Student: The target is a Sel1 domain protein repeat-containing protein from Desulfatibacillum: MKNPHYMYAQAFRSYKNLAAQGHPEAQRLLGMMYENGQGVPKNYLEASRWYEKAASAGDMGGVVRLGLLHANGRGIPKNFVEGCKLFLIAKDMGYPNAQALLDQLTPKMTAEEVAEANALAEEWAPAAQE

The starting binder is: SEEELTKEEAKELIKEVLEDIISVIKLFKKKIEEAEEKLKKAKEEGKDIIPMELNIKDTKTMAINFLKMLRGRLIRILKRAQ

Computed backbone of the complex, before any changes:
């Protein structure tokens, strides 16, 4: 049986090629590989960049994964407002259980922060839909 | 078009691809089982499970896509071996 690093390295090369071509699912999965160190050294900043590309292309999983990185501050600065904004966008896109993500995050935020996140999500969502 | 293969060359390439398929199945089965066990414990403890559910879903997607790629490789070897 070939070792896990070899098998993940094969997957990484395939997803890097597809992600570079703009495939949103591949962009999200490449981000996951960076986040977990699968076939590539772990790198949260690269993970966030690929999740952002997937999110911009309309991938709900990419929106949620990017939100989780911001909310937890893993390898990027913790930003509850940005995390909340992305979970609100995911909710508007129809991501299952998006409300549960909001329910876990909003108790950690001030009312002003939540209002800011809502305003940012409204601006972003109308532009993406047009 | 790809070059034709002898029967012996094709046998060797097929063996390599089959070994890769088995390795992928074993690797991802183990990873998914471990992740599902962690999810079960997190549910029992009332913890946030949504990131774990997303990770399991994406791991399964990665495994399926990888197996499809290997299947495609196998088909191409068989075509070249006329």
């Amino acid at each position: 049986m070939k070792n896990p690093h070899y098998m993940y390295a094969q997957a990484f090369r395939s997803y890097k090629n597809l992600a570079a071509q703009g495939h949103p699912e591949a962009q999200r999965l490449l981000g996951m590989m960076y986040e977990n160190g699968q076939g590539v050294p772990k790198n949260y900043l690269e993970a966030s960049r690929w999740y952002e590309k997937a999110a911009s292309a309309g991938d709900m999983g990419g929106v949620v994964r990017l939100g989780l990185l911001h909310a937890n501050g893993r390898g990027i600065p913790k930003n509850f407002v940005e995390g909340c904004k992305l979970f609100l966008i995911a909710k508007d896109m129809g991501y299952p259980n998006a409300q549960a993500l909001l329910d876990q995050l909003t108790p950690k935020m001030t009312a002003e922060e939540v209002a800011e996140a809502n305003a940012l999500a409204e601006e972003w969502a109308p532009a993406a839909q047009e | 078009s790809e070059e034709e293969l002898t029967k012996e060359e094709a046998k060797e390439l097929i063996k390599e691809v089959l070994e890769d398929i088995i390795s992928v199945i074993k690797l991802f089965k183990k990873k998914i089982e471990e992740a599902e066990e962690k999810l079960k414990k997190a549910k029992e403890e009332g913890k946030d499970i949504i990131p774990m559910e997303l990770n399991i879903k994406d791991t399964k997607t990665m495994a399926i896509n990888f197996l499809k790629m290997l299947r495609g490789r196998l088909i191409r070897i068989l075509k070249r071996a006329q």

All structures and effects on binding here are computed, not measured in a laboratory.

What does the binder mutation L27S do?

Tutor: L27, in the binder's first helix, rests against the target's P4, M7 and Y8. With serine, predicted affinity decreases. S27 only grazes P4, probably being too small and polar to cover this hydrophobic patch.

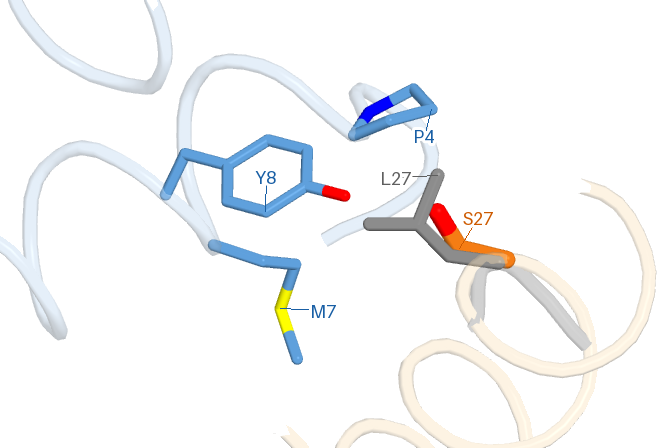
L27S beside target P4, M7 and Y8, with the old side chain gray, the new one orange and target residues blue. Here and below, any dashes link polar atoms that lie close in one sampled model; only those that persist from model to model count as bonds in the text.

Student: What about D20E with T61N?

Tutor: D20 forms a salt bridge with target K2, while T61, in the second helix, touches target E25. This candidate scores far below the start. It has no reliable predicted placement, so contacts cannot show which mutation is responsible.

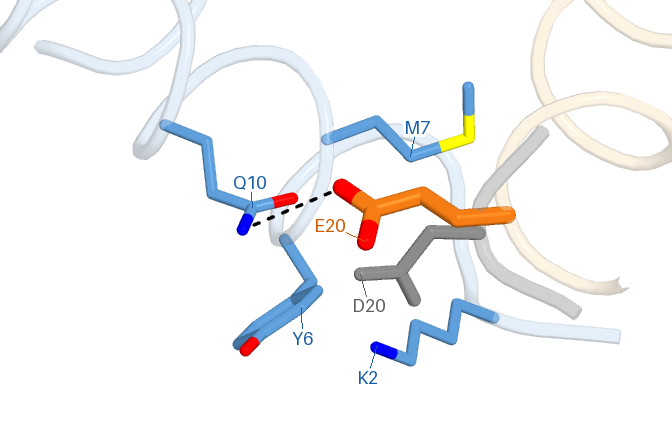
D20E with target K2, Y6, M7 and Q10.

Student: And D48T with D58V?

Tutor: D48, in the binder's loop, touches target Q104. D58 pairs with target R28 and R65 and lies against L29 and M32. The candidate comes out behind in the prediction. The binder sits differently, with T48 making no stable contact and V58 meeting target E25. Removing the charge between two arginines may cost it an anchor.

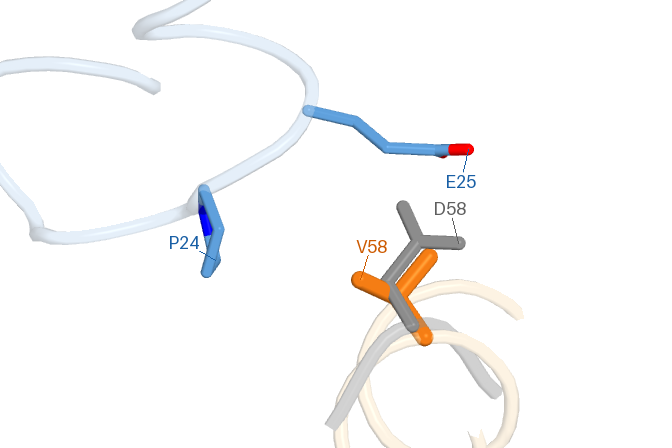
D58V near target P24 and E25, with the old binder superposed on the new pose.

Student: Suppose we combine D20S and M62A?

Tutor: D20 is the partner of target K2, and M62 nestles among target Y8, Y15, M32 and M33. By the model, this candidate is much less likely to bind. The binder shifts, S20 has no lasting contact, and A62 meets target G58. Losing a salt bridge and a large hydrophobic side chain could each contribute.

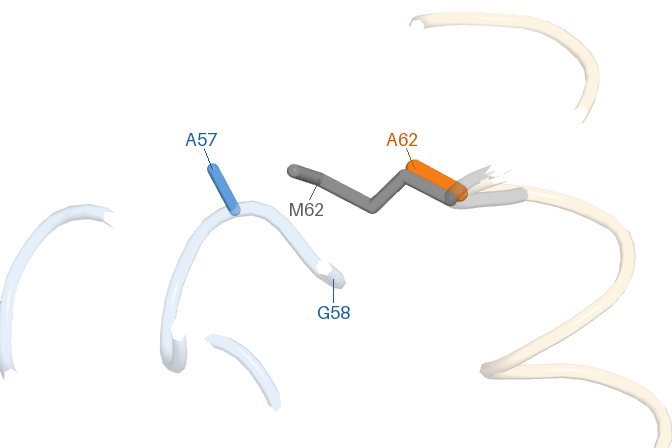
M62A near target A57 and G58, with the old binder superposed on the new pose.

Student: How do K26F and L27M fare?

Tutor: K26 touches target M1, and L27 covers target P4, M7 and Y8. Predicted affinity increases, making this the running best. F26 and M27 keep those partners, while binder D48 and N55 gain hydrogen bonds to target Q104 and R65. Phenylalanine may suit the greasy M1, and flexible methionine may fit its patch better, but their effects are not separated.

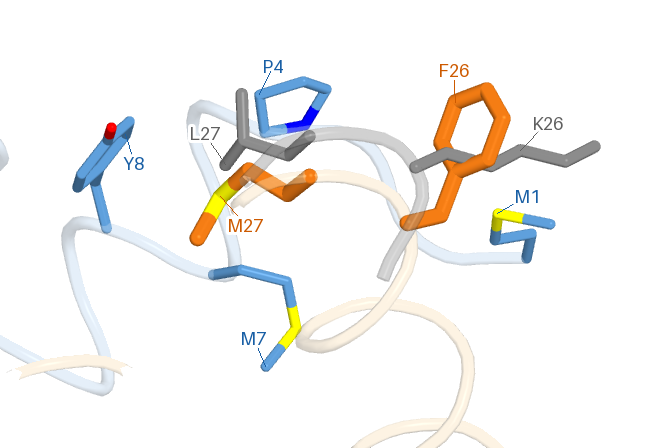
K26F and L27M with target M1, P4, M7 and Y8.

Student: What if we add T61I and M62R?

Tutor: T61 touches target E25. M62 now contacts target Y15, L29, M32 and M33. The candidate falls far behind the running best in the prediction, with no dependable pose. Burying arginine's charge among hydrophobic residues is a plausible cause, though I61 could contribute.

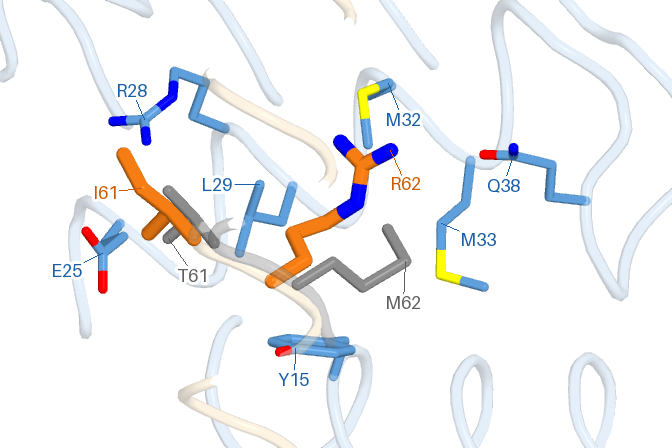
T61I and M62R superposed on the earlier pose, near target Y15, E25, L29, M32 and M33.

Student: How about E16F with P51G?

Tutor: E16 makes a salt bridge with target K2, and P51, early in the second helix, leans on target L68. Predicted affinity decreases sharply. F16 finds no steady partner, G51 makes a backbone hydrogen bond to target Q104, and binder D20 and S23 lose contacts with K2. A weaker hold on K2 may matter, as may trading rigid proline for flexible glycine.

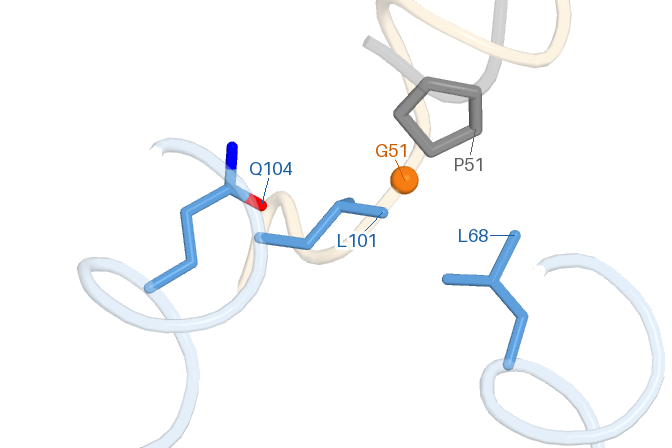
P51G with target L68, L101 and Q104.

Student: What happens with M27K and I50M?

Tutor: M27 covers target P4, M7 and Y8, while I50 sits against target N97, A100 and L101. The pair scores far below the running best and yields no trustworthy pose. Lysine's charge probably suits that first patch poorly, but M50 may share the blame.

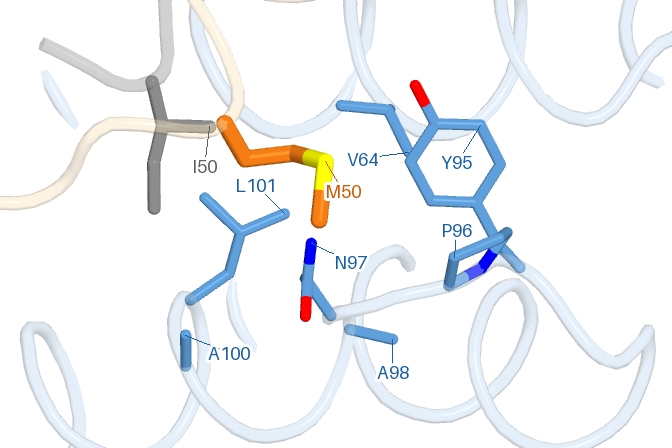
I50M with target residues including N97, A100 and L101.

Student: And D48E alone?

Tutor: D48 touches and hydrogen bonds to target Q104. With glutamate, the binder is less likely to bind, by the model. E48 loses Q104 and merely brushes target L68 and L101, while binder M69 loses target Y15 and L18. The charge is unchanged, so the longer side chain's fit seems to be the problem.

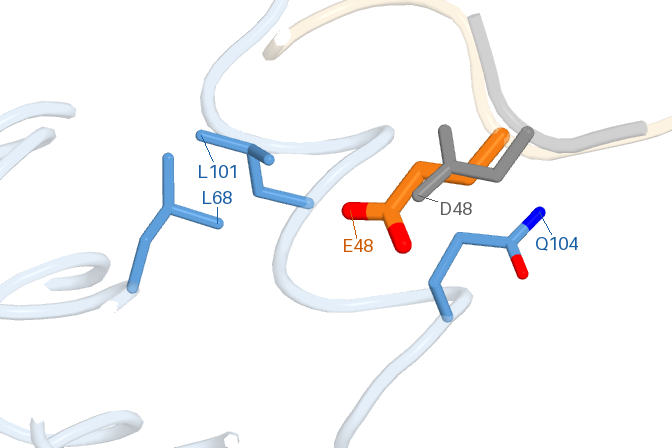
D48E with target L68, L101 and Q104.

Student: What do M27I and D58F give?

Tutor: M27 lies on target P4, M7 and Y8, and D58 bridges target R28 and R65. Predicted affinity decreases greatly, and the binder's placement is uncertain. Phenylalanine cannot replace those salt bridges, which may explain it, although branched isoleucine could also fit poorly.

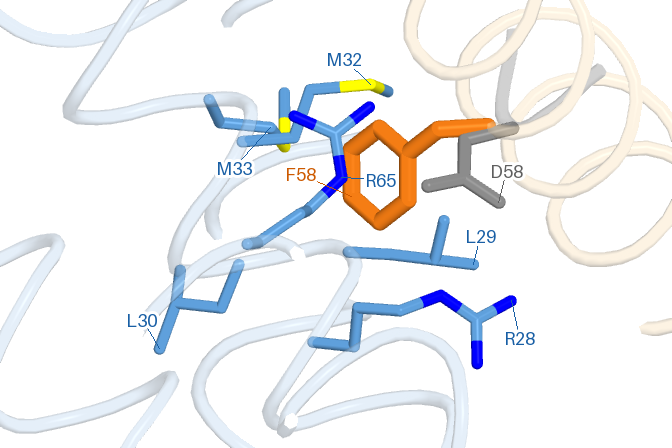
D58F superposed on the earlier pose, near target R28, L29, M32 and R65.

Student: What about S23N?

Tutor: S23 hydrogen bonds to the backbone of target K2 and touches M7. This candidate scores below the running best. N23 contacts target M1 and M7 but loses the hydrogen bond, suggesting that the small hydroxyl has the more suitable reach.

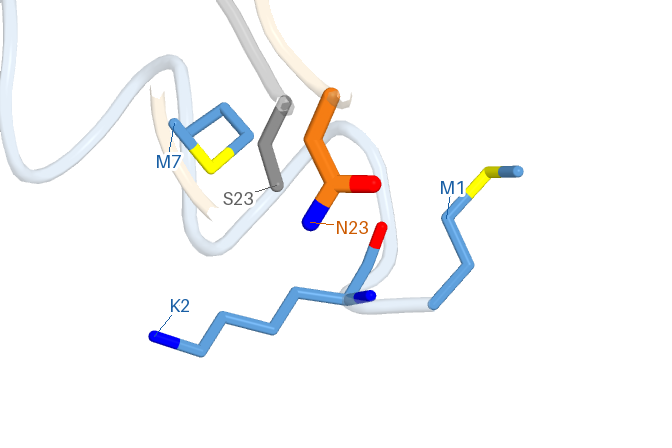
S23N with target M1, K2 and M7.

Student: And D58Q with N65E?

Tutor: D58 pairs with the two target arginines, and binder N65 now hydrogen bonds to target E25. The model finds this candidate far less likely to bind and cannot place it reliably. Glutamine gives up the charge that complements the arginines, and E65 may repel E25, so either could hurt.

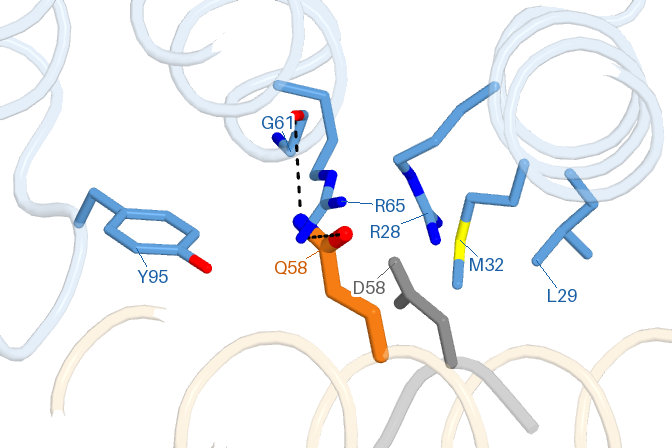
D58Q with target residues including R28, L29, M32 and R65.

Student: How does D48Y with N65I turn out?

Tutor: Both old residues make hydrogen bonds, D48 to target Q104 and N65 to target E25. The candidate comes out ahead in the prediction and becomes the running best. Y48 rests against Q104, and I65 against target Y15 and E25. Added nonpolar contact may outweigh the lost hydrogen bonds, though neither mutation can be credited alone.

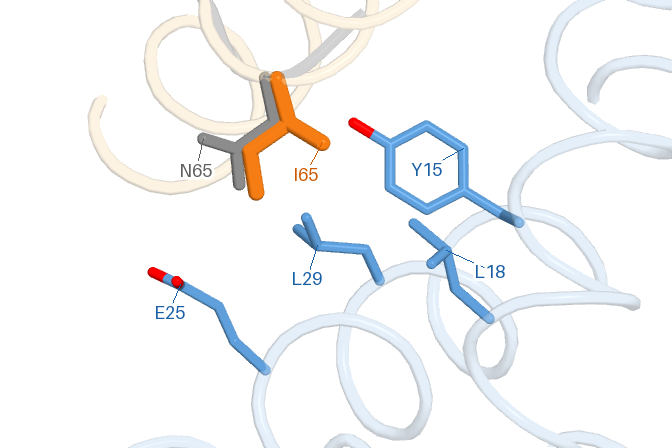
N65I with target Y15, L18, E25 and L29.

Student: What follows from T61H and I65L?

Tutor: T61 touches target E25, and I65 touches target Y15 and E25. Predicted affinity decreases. H61 contacts target E25 and L29 and hydrogen bonds to R28, L65 reaches target Y15, L18 and L29, and binder D58 loses L29. The new residues may crowd D58, but the contacts give no clear explanation.

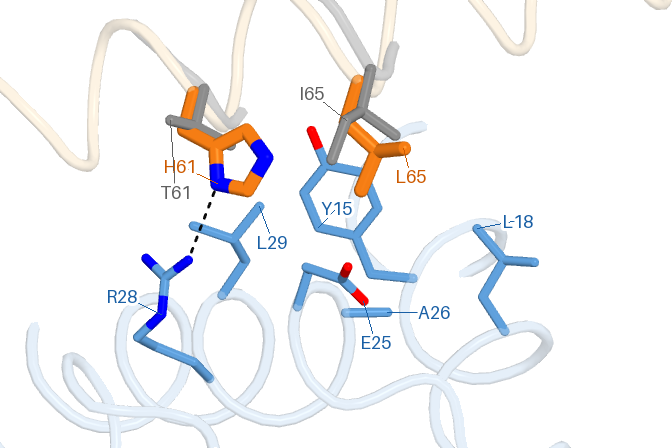
T61H and I65L with target residues including Y15, L18, E25, R28 and L29.

Student: And V24S?

Tutor: V24, in the first helix, only skims target M7. The candidate scores above the running best and replaces it. S24 also just skims M7, while binder F66 gains target S14 and binder K31 loses target Y8. These small shifts do not readily explain the gain.

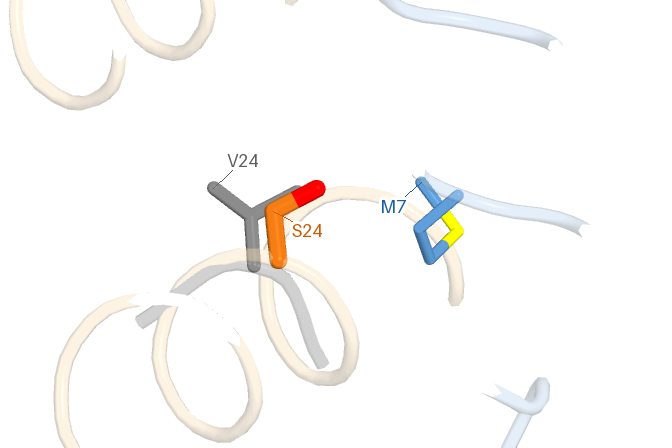
V24S with target M7.

Student: What about E53R with L54F?

Tutor: E53 lightly touches target N97, and L54 lies against target R65. This pair comes out far behind in the prediction. R53 hydrogen bonds to N97, and F54 contacts target V64, L68, Y95 and L101, with a backbone hydrogen bond to R65. The added contacts do not explain the drop, though ring bulk or positive charge near the target's arginines might.

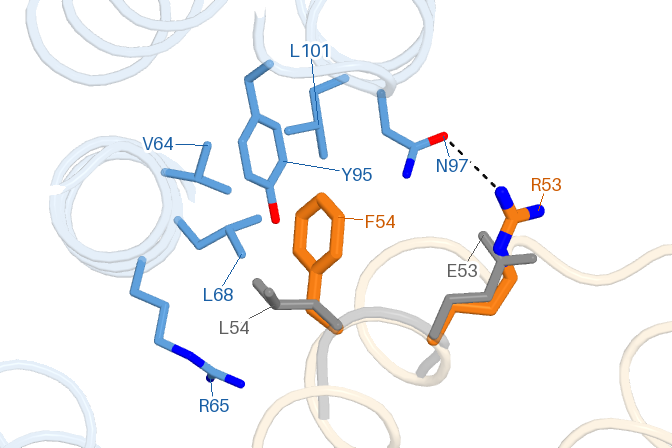
E53R and L54F with target V64, R65, L68, Y95, N97 and L101.

Student: Which design is best overall?

Tutor: The one carrying V24S, K26F, L27M, D48Y and N65I. It scores far above the start, with a confidently predicted interface: SEEELTKEEAKELIKEVLEDIISSIFMFKKKIEEAEEKLKKAKEEGKYIIPMELNIKDTKTMAIIFLKMLRGRLIRILKRAQ

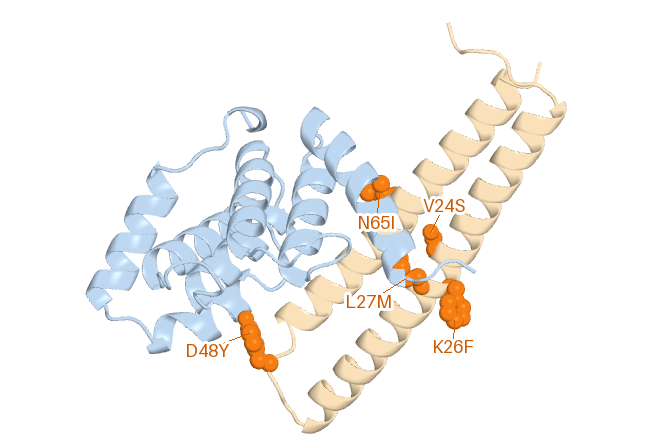
The final complex, with the target pale blue, the binder pale orange and side chains that differ from the start as orange spheres.

Student: So what does this target want from a binder?

Tutor: The predictions favor a hydrophobic center with well-placed polar anchors. On the binder's second helix, M62 fills the patch at target Y15, L29, M32 and M33, and I65, F66 and M69 extend the coverage across target M7 to E25. D58 supplies negative charge between target R28 and R65. Every candidate replacing D58 or M62 scores lower, although each carries another mutation too.

On the first helix, the predictions favor D20 and a small S23 to hold target K2, nonpolar F26 and M27 over target M1, P4, M7 and Y8, and serine at 24. Around the loop, they favor Y48 against target Q104 and I50 against target A100 and L101.

They argue against serine at 27, asparagine at 23 and glutamate at 48. More tentatively, because these mutations come in pairs, they discourage charge at 27, 62 or 65, glycine at 51, and bulkier residues at 54 or 61, even when those add contacts.